# Reading a minibinder's interface with a C-deglycosylation enzyme

The surface this binder covers is made of loops: the target's N-terminal stretch, a neighbouring pair of tyrosines, and a later segment containing methionine, isoleucine and proline. The target is the beta subunit of a C-deglycosylation enzyme from Bacillota, and the binder is a 65-residue helical miniprotein.

Target: MTFVMKLPFVDTVVDNSLVNTLVNGKKLGYEFQIRLSYYRGHYLSCIEELTIVVDGEEVKANDINFCLNGKEFTMGQIPYLISEFWNCNEAATIKVYLPGGLEDGEHNIDVTLLLRNAYMYIPGNTEKHNYAVLDSCGSKTLTLRNEERRED

Starting binder: QSLEEKKEKFLKFVDKIQPFFEVDLKSLKKVLKNFKNPKQFKKFFFYFLIDFINSLKYRKKYKKQ

The structures and binding outcomes here are all computed, with no affinity measurement behind them. Each round is built on and compared with the reference, the best design so far. Substituted residues always belong to the binder, and their contact partners to the target.

## Round 1

In helix 3, Gln40 rests on target Pro123, and Tyr62 on Phe9 and Val10. What do p.Gln40Leu and p.Tyr62Phe do?

Predicted binding hardly changes, and the starting design remains the reference. Both new residues keep the same partners, suggesting that these contacts need neither the amide nor the hydroxyl.

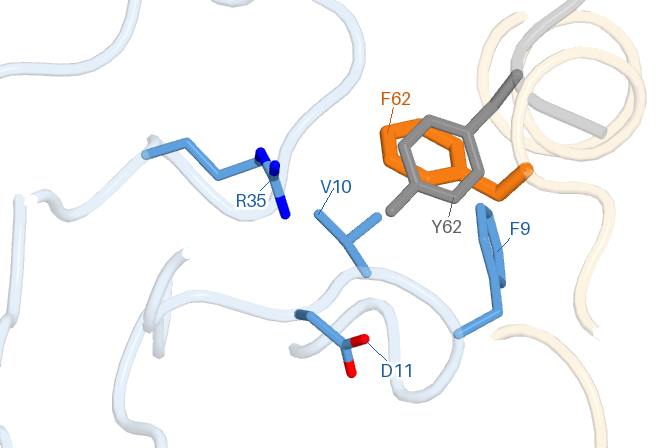
p.Tyr62Phe beside target Phe9, Val10, Asp11 and Arg35, with the old side chain gray, the new one orange and the target blue. The close-ups each come from a single predicted structure, whose polar contacts are dashed; the discussion ignores those that don't recur across predictions.

## Round 2

Phe20 in helix 1 grazes target Leu7 and Pro8, while Asp51 in helix 3 hydrogen-bonds to Tyr38, Tyr39 and Tyr119. How do p.Phe20Val and p.Asp51Glu fare?

The pair is predicted to bind worse and is dropped. Val20 only brushes Pro8. Glu51 keeps the hydrogen bonds and reaches Met5 and Met120, but binder Phe48 loses Met5. Neither substitution can be singled out.

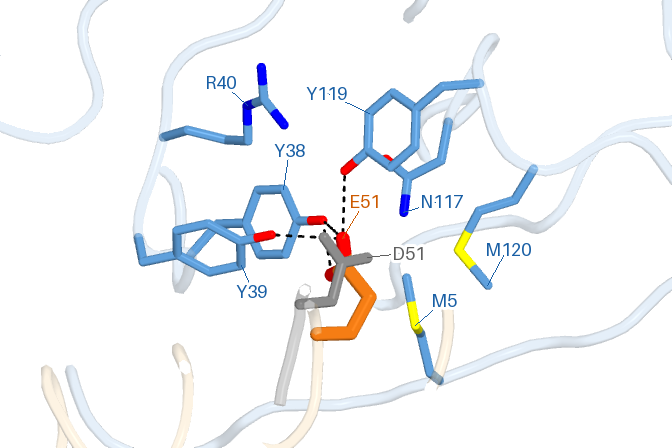
p.Asp51Glu among target Met5, Tyr38, Tyr39, Tyr119 and Met120.

## Round 3

Asn34 in helix 2 hydrogen-bonds to the backbone of target Pro123, and Tyr47 in helix 3 lies against Tyr119. What follows from p.Asn34Asp with p.Tyr47Ile?

Together they are expected to enhance affinity, and both enter the reference. Asp34 still touches Pro123, without the hydrogen bond. Ile47 adds Met120 and binder Phe44 gains Ile122, so fuller hydrophobic packing may be responsible.

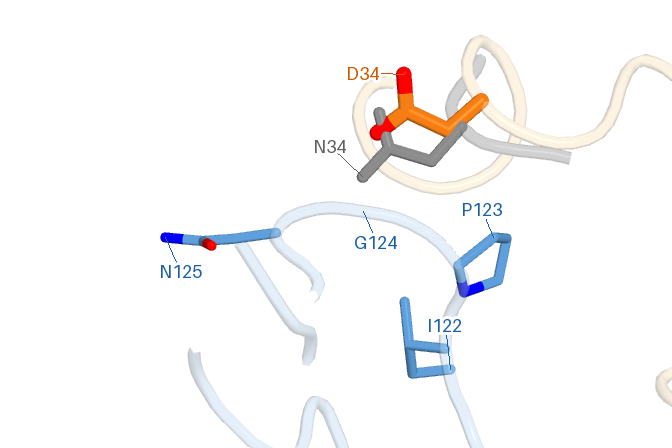
p.Asn34Asp near target Ile122, Pro123, Gly124 and Asn125.

## Round 4

Glu22, in the loop after helix 1, pairs its backbone with target Lys6 and touches Pro8. Ser55 in helix 3 meets Leu7. What happens with p.Glu22Gln and p.Ser55Arg?

This variant is predicted to bind far worse, so the reference stands. Gln22 keeps its contacts. Arg55 reaches Met5, Tyr39 and the Lys6 backbone, while binder Phe21 loses Leu7. A long, charged side chain may crowd this hydrophobic spot.

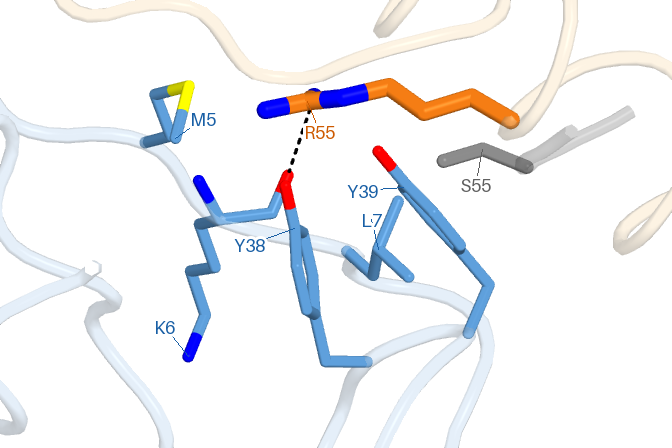
p.Ser55Arg with target Met5, Lys6, Leu7 and Tyr39.

## Round 5

Loop residue Asp24 pairs backbones with target Val4, and Val31 in helix 2 covers Met1, Thr2, Phe3 and Ile122. In helix 3, Asn54 touches Tyr39 and Arg59 touches Phe9. What is the effect of p.Asp24Asn, p.Val31Ile, p.Asn54Gly and p.Arg59Tyr?

Expected affinity stays about level, and none is kept. Asn24 preserves the pairing and Tyr59 the Phe9 contact, but Ile31 loses Met1 and Thr2, and Gly54 scarcely reaches Tyr39. New hydrogen bonds from binder Ser27 to the target backbone may compensate.

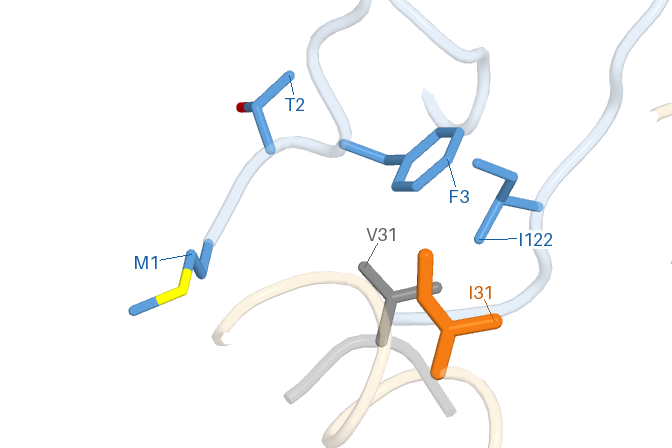
p.Val31Ile beside target Met1, Thr2, Phe3 and Ile122.

## Round 6

In the loop, Phe21 sits on target Met5 and Leu7, and Glu22 on Lys6 and Pro8. Ser55 also touches Leu7. How does the binder respond to p.Phe21Leu, p.Glu22Ala and p.Ser55Ala?

It is predicted to bind better and becomes the reference. Leu21 and Ala55 touch the target only lightly, Ala22 keeps the backbone bond to Lys6, and binder Tyr58 gains Val10. Smaller side chains may let the surfaces settle together.

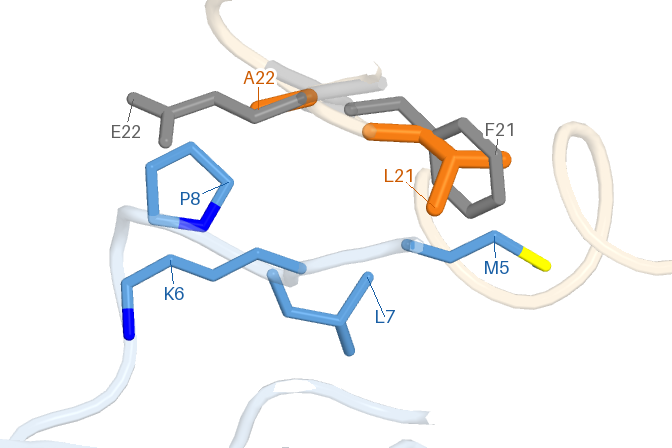
p.Glu22Ala and p.Phe21Leu along target Met5, Lys6, Leu7 and Pro8.

## Round 7

Phe35, in the loop before helix 3, contacts target Pro123. Asp51 bonds to the tyrosines, Ala55 skims Leu7, and Arg59 meets Phe9. What comes of p.Phe35Pro, p.Asp51Asn, p.Ala55Ser and p.Arg59Ala?

The set is expected to reduce affinity and is discarded. Ser55 touches Leu7 and Ala59 retains Phe9, but Pro35 makes no lasting contact and Asn51 loses Tyr119. A looser hold around Tyr119 and Pro123 is a plausible cause.

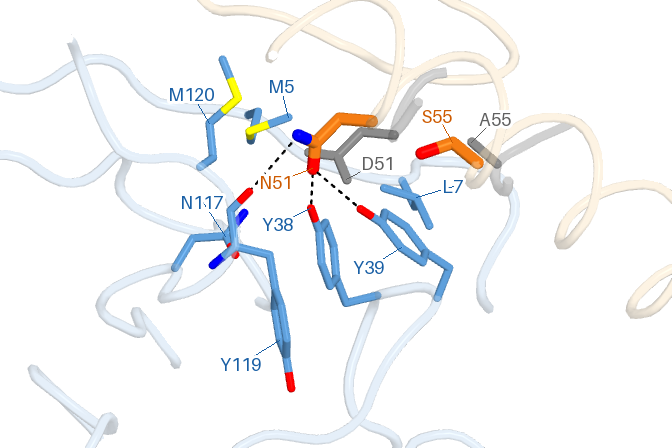
p.Asp51Asn and p.Ala55Ser near target Met5, Leu7, Tyr38, Tyr39 and Tyr119.

## Round 8

Leu21 and Ala22 follow the target from Met5 to Pro8, Asp34 touches Pro123, and Arg59 touches Phe9. Where do p.Leu21Val, p.Ala22Ile, p.Asp34Asn and p.Arg59Leu lead?

Predicted binding is far worse, and all are set aside. The contacts do not explain it: Val21 meets Met5 and Leu7, Ile22 and Leu59 keep their partners, and Asn34 restores its hydrogen bond. Adjacent beta-branched residues might strain the loop.

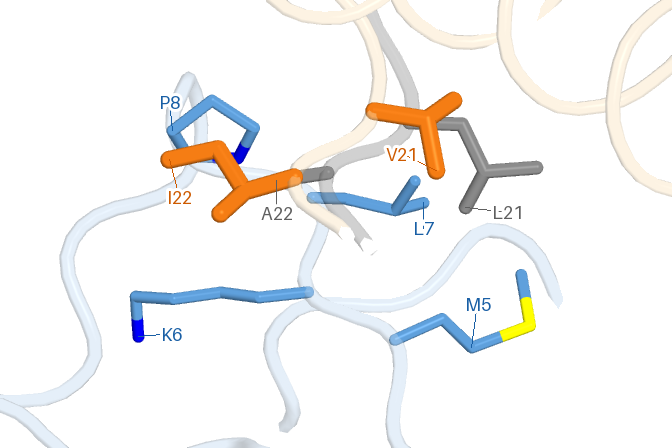
p.Ala22Ile and p.Leu21Val against target Met5, Lys6, Leu7 and Pro8.

## Round 9

Leu28 in helix 2 contacts target Phe3. In helix 3, Gln40 contacts Pro123, and Phe44 spans Phe3, Met120 and Ile122. What do p.Leu28Phe, p.Gln40Leu and p.Phe44Gln bring?

They are expected to reduce affinity sharply and are not kept. Phe28 and Leu40 hold their partners, while Gln44 abandons the hydrophobic cluster for Tyr121, bonding to its backbone. Losing the ring is the likeliest cause, though it is not tested alone.

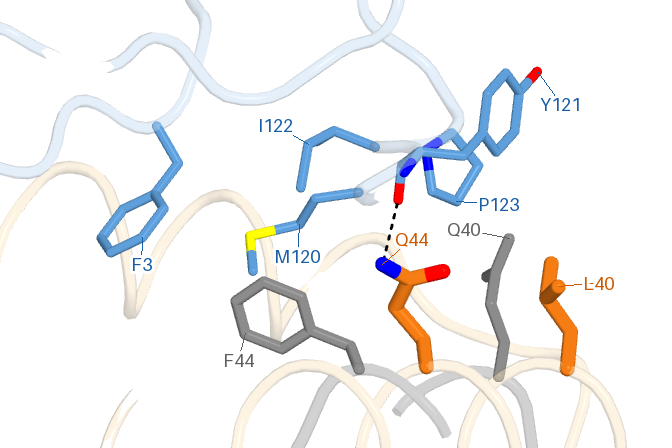
p.Phe44Gln and p.Gln40Leu with target Phe3, Met120, Tyr121, Ile122 and Pro123.

## Round 10

Along helix 3, Asp51 bonds to the target tyrosines, and Tyr58 touches Phe9, Val10, Tyr38, Tyr39 and Cys88. Tyr62 covers Phe9 and Val10 and bonds to Asp11 and Arg35. How do p.Asp51Glu, p.Tyr58Leu and p.Tyr62Glu compare?

The variant is predicted to bind worse, leaving the reference in place. Glu51 loses Tyr119, Leu58 loses Val10 and Cys88, and Glu62 trades its contacts for a salt bridge with Arg35. That bridge probably cannot replace the aromatic packing.

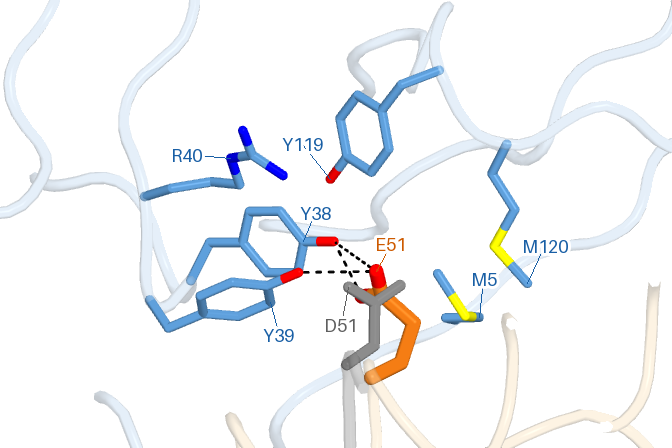
p.Asp51Glu facing target Met5, Tyr38, Tyr39 and Tyr119.

## Round 11

Leu21 lies lightly along target Met5 to Pro8, and Arg59 rests on Phe9. What results from p.Leu21Glu and p.Arg59Ile?

Binding is predicted to be far worse, and the pair is dropped. No reliable bound arrangement emerges, so new contacts cannot be read. A charge beside Met5 and Leu7 may be costly.

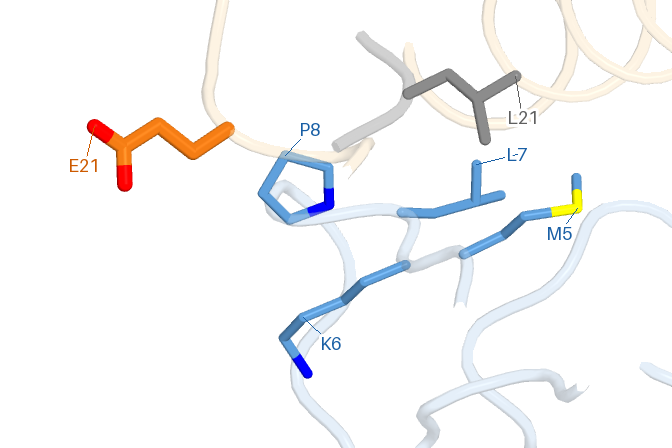
p.Leu21Glu, overlaid on the reference pose, with target Met5, Lys6, Leu7 and Pro8.

## Round 12

Asp51 hydrogen-bonds to target Tyr38, Tyr39 and Tyr119, and Asn54 leans on Tyr39. What about p.Asp51Ile with p.Asn54Asp?

Predicted affinity is much the same, and the reference is unchanged. Asp54 stays on Tyr39. Ile51 forms no hydrogen bonds but nestles against Met5, Tyr39, Tyr119 and Met120, suggesting that nonpolar contact can stand in for them.

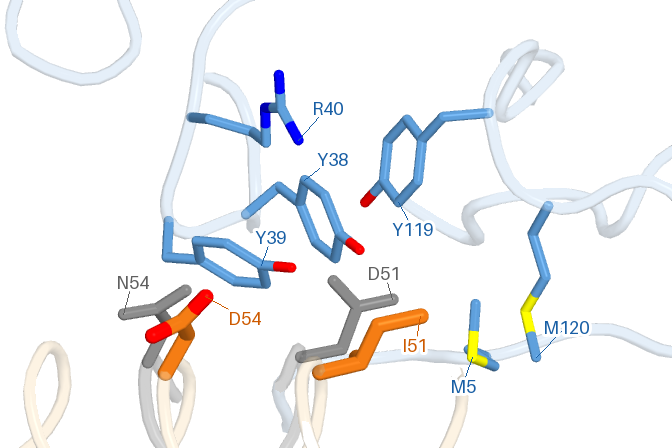
p.Asp51Ile and p.Asn54Asp near target Met5, Tyr39, Tyr119 and Met120.

## Round 13

Phe20 skirts target Lys6 to Phe9, Ile47 touches Tyr119 and Met120, Asp51 bonds to the tyrosines, and Arg59 meets Phe9. How do p.Phe20Tyr, p.Ile47Phe, p.Asp51Glu and p.Arg59Tyr perform?

The combination is predicted to bind better and becomes the reference. Tyr20 stays peripheral, Phe47 lies on Met120, and Tyr59 on Phe9. Glu51 bonds to Tyr38 and Tyr39 and reaches Met5 and Met120. Packing on the methionines may help, but Glu51 also appears in rounds 2 and 10, so any benefit seems to depend on its companions.

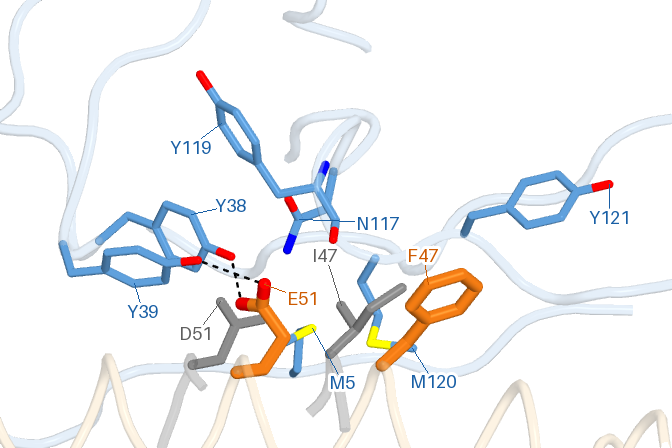
p.Asp51Glu and p.Ile47Phe among target Met5, Tyr38, Tyr39, Tyr119 and Met120.

## Round 14

Ala22 pairs backbones with target Lys6 and touches Pro8, while Tyr59 lies on Phe9. What do p.Ala22Asp and p.Tyr59Phe change?

Expected affinity barely moves, and neither is adopted. Asp22 keeps its contacts and adds packing against Lys6. Phe59 stays on Phe9, so the hydroxyl seems dispensable.

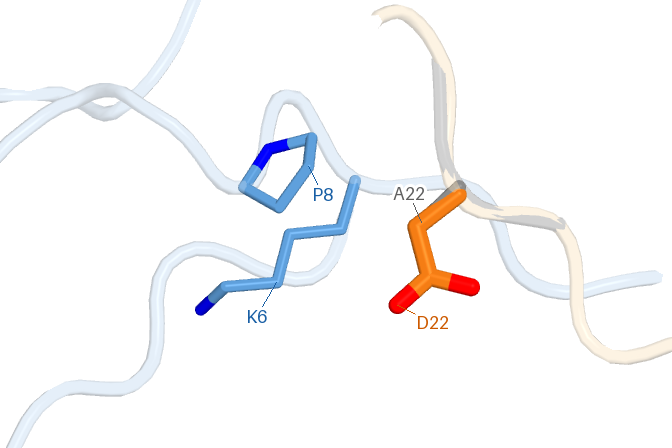
p.Ala22Asp beside target Lys6 and Pro8.

## Round 15

Ala22 again starts against target Lys6 and Pro8, and Tyr62 covers Phe9 and Val10. What follows p.Ala22Ser and p.Tyr62His?

The design is predicted to bind about as well, so the reference stays. Ser22 keeps the backbone bond, which needs no particular side chain. His62 loses Val10 but retains Phe9, which may be enough.

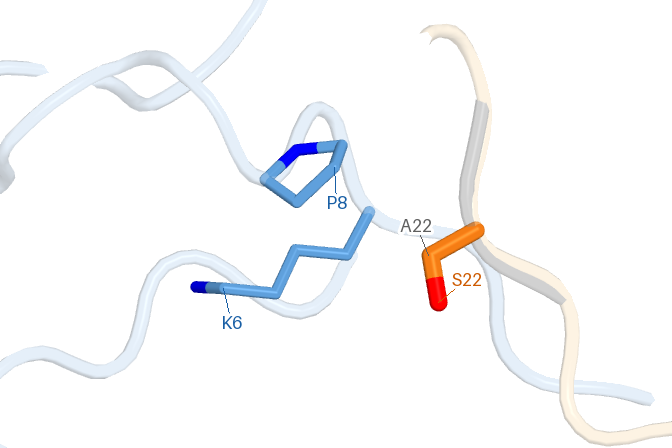
p.Ala22Ser next to target Lys6 and Pro8.

## Round 16

Leu28 touches target Phe3, Phe47 touches Met120, and Tyr59 touches Phe9. Tyr58 spans Leu7, Phe9, Val10, Tyr38 and Tyr39. How do p.Leu28Lys, p.Phe47Leu, p.Tyr58Phe and p.Tyr59Leu fare?

These substitutions are expected to reduce affinity and are left behind. Phe58 and Leu59 keep their partners, but Lys28 leaves Phe3 and Leu47 only brushes Met120 and Tyr121. Thinner hydrophobic cover there is a likely reason.

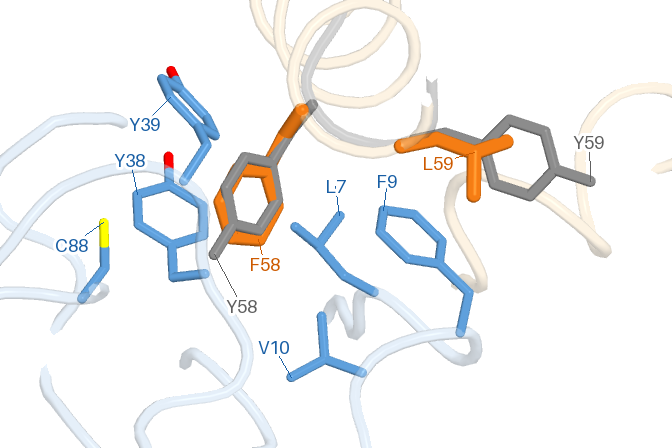
p.Tyr58Phe and p.Tyr59Leu with target Leu7, Phe9, Val10, Tyr38 and Tyr39.

## Round 17

Asp34 now grazes target Met1, Phe48 in helix 3 contacts Phe3, and Tyr58 bridges the Phe9 and Tyr39 loops. What happens with p.Asp34Met, p.Phe48Ile and p.Tyr58Ile?

The result is predicted to bind worse and is not retained. Met34 meets Met1 and Gly124, and Ile48 adds Met120, but Ile58 loses Leu7, Val10 and Tyr38. Binder Asp24 also loses its bond to Val4. These losses probably outweigh the gains.

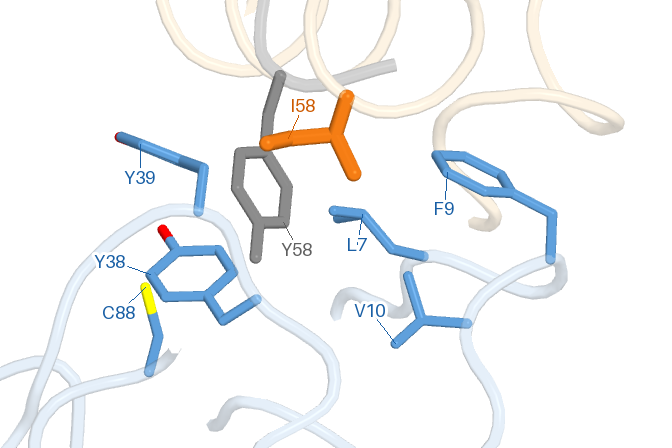
p.Tyr58Ile among target Leu7, Phe9, Val10, Tyr38 and Tyr39.

## Round 18

Asp24 pairs backbones with target Val4, Ser27 in helix 2 touches Phe3, and Tyr58 sits between Phe9 and Tyr39. What is the effect of p.Asp24Phe, p.Ser27Gln and p.Tyr58Met?

Predicted affinity falls steeply, and the reference stands. The model cannot place this binder with confidence, so contacts offer no explanation. Aspartate often caps the start of a helix, a role phenylalanine could not fill.

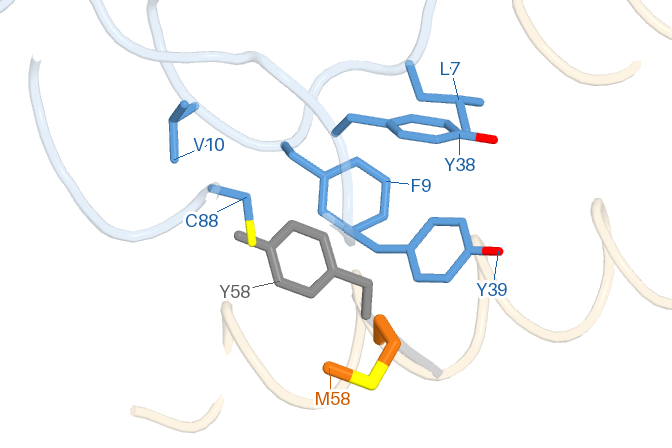
p.Tyr58Met near target Leu7, Phe9, Val10, Tyr38 and Tyr39.

## Round 19

Val31 covers target Met1, Thr2 and Phe3, Tyr59 touches Phe9, and Tyr62 touches Phe9 and Val10. What do p.Val31Pro, p.Tyr59Phe and p.Tyr62Gln do?

This design is predicted to bind far worse and is dropped. Phe59 and Gln62 keep Phe9, but Gln62 loses Val10 and Pro31 has no stable partner. Since round 14 tolerates Phe59, proline disrupting helix 2 is the leading suspect.

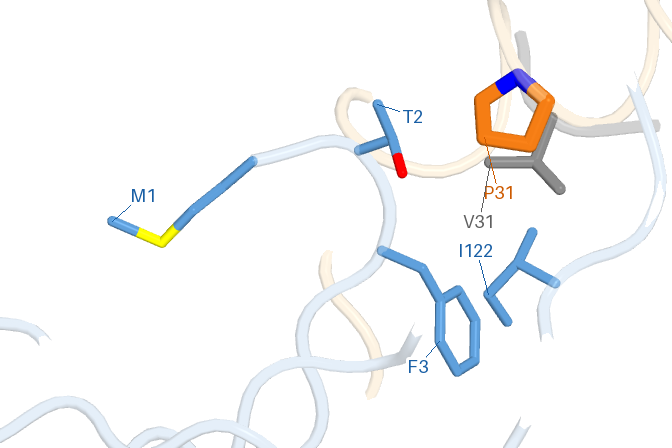
p.Val31Pro beside target Met1, Thr2, Phe3 and Ile122.

## What the target wants

The best design comes from round 13 and carries the substitutions of rounds 3, 6 and 13. It is predicted to bind far better than the start, with a confidently modelled interface.

Final binder: QSLEEKKEKFLKFVDKIQPYLAVDLKSLKKVLKDFKNPKQFKKFFFFFLIEFINALKYYKKYKKQ

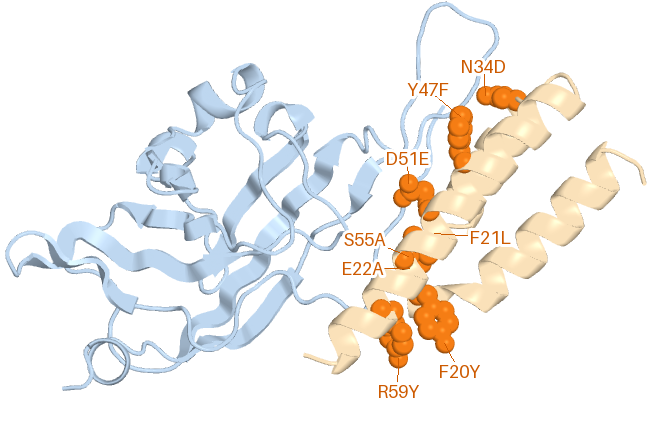
The final complex, with the target pale blue, the binder pale orange and the side chains that differ from the start as orange spheres.

The predictions favor hydrophobic cover on target Phe3, Met120, Ile122 and Pro123, supplied by binder Val23, Leu28, Val31, Phe35, Phe44, Phe47 and Phe48. They also favor rings at binder positions 58, 59 and 62 around target Phe9, with Tyr58 reaching across to Tyr38 and Tyr39.

Between these patches, binder positions 22 and 24 pair backbones with target Lys6 and Val4. Position 22 accepts alanine, serine or aspartate, and the best design has leucine at 21 and alanine at 55. Position 51 can hydrogen-bond to the target tyrosines through an acid or pack through isoleucine.

The predictions disfavor designs with charge at binder positions 21 or 28, arginine at 55, glutamine at 44, proline at 31 or 35, or no ring at 58. Because every round changes several residues, these preferences remain inferences.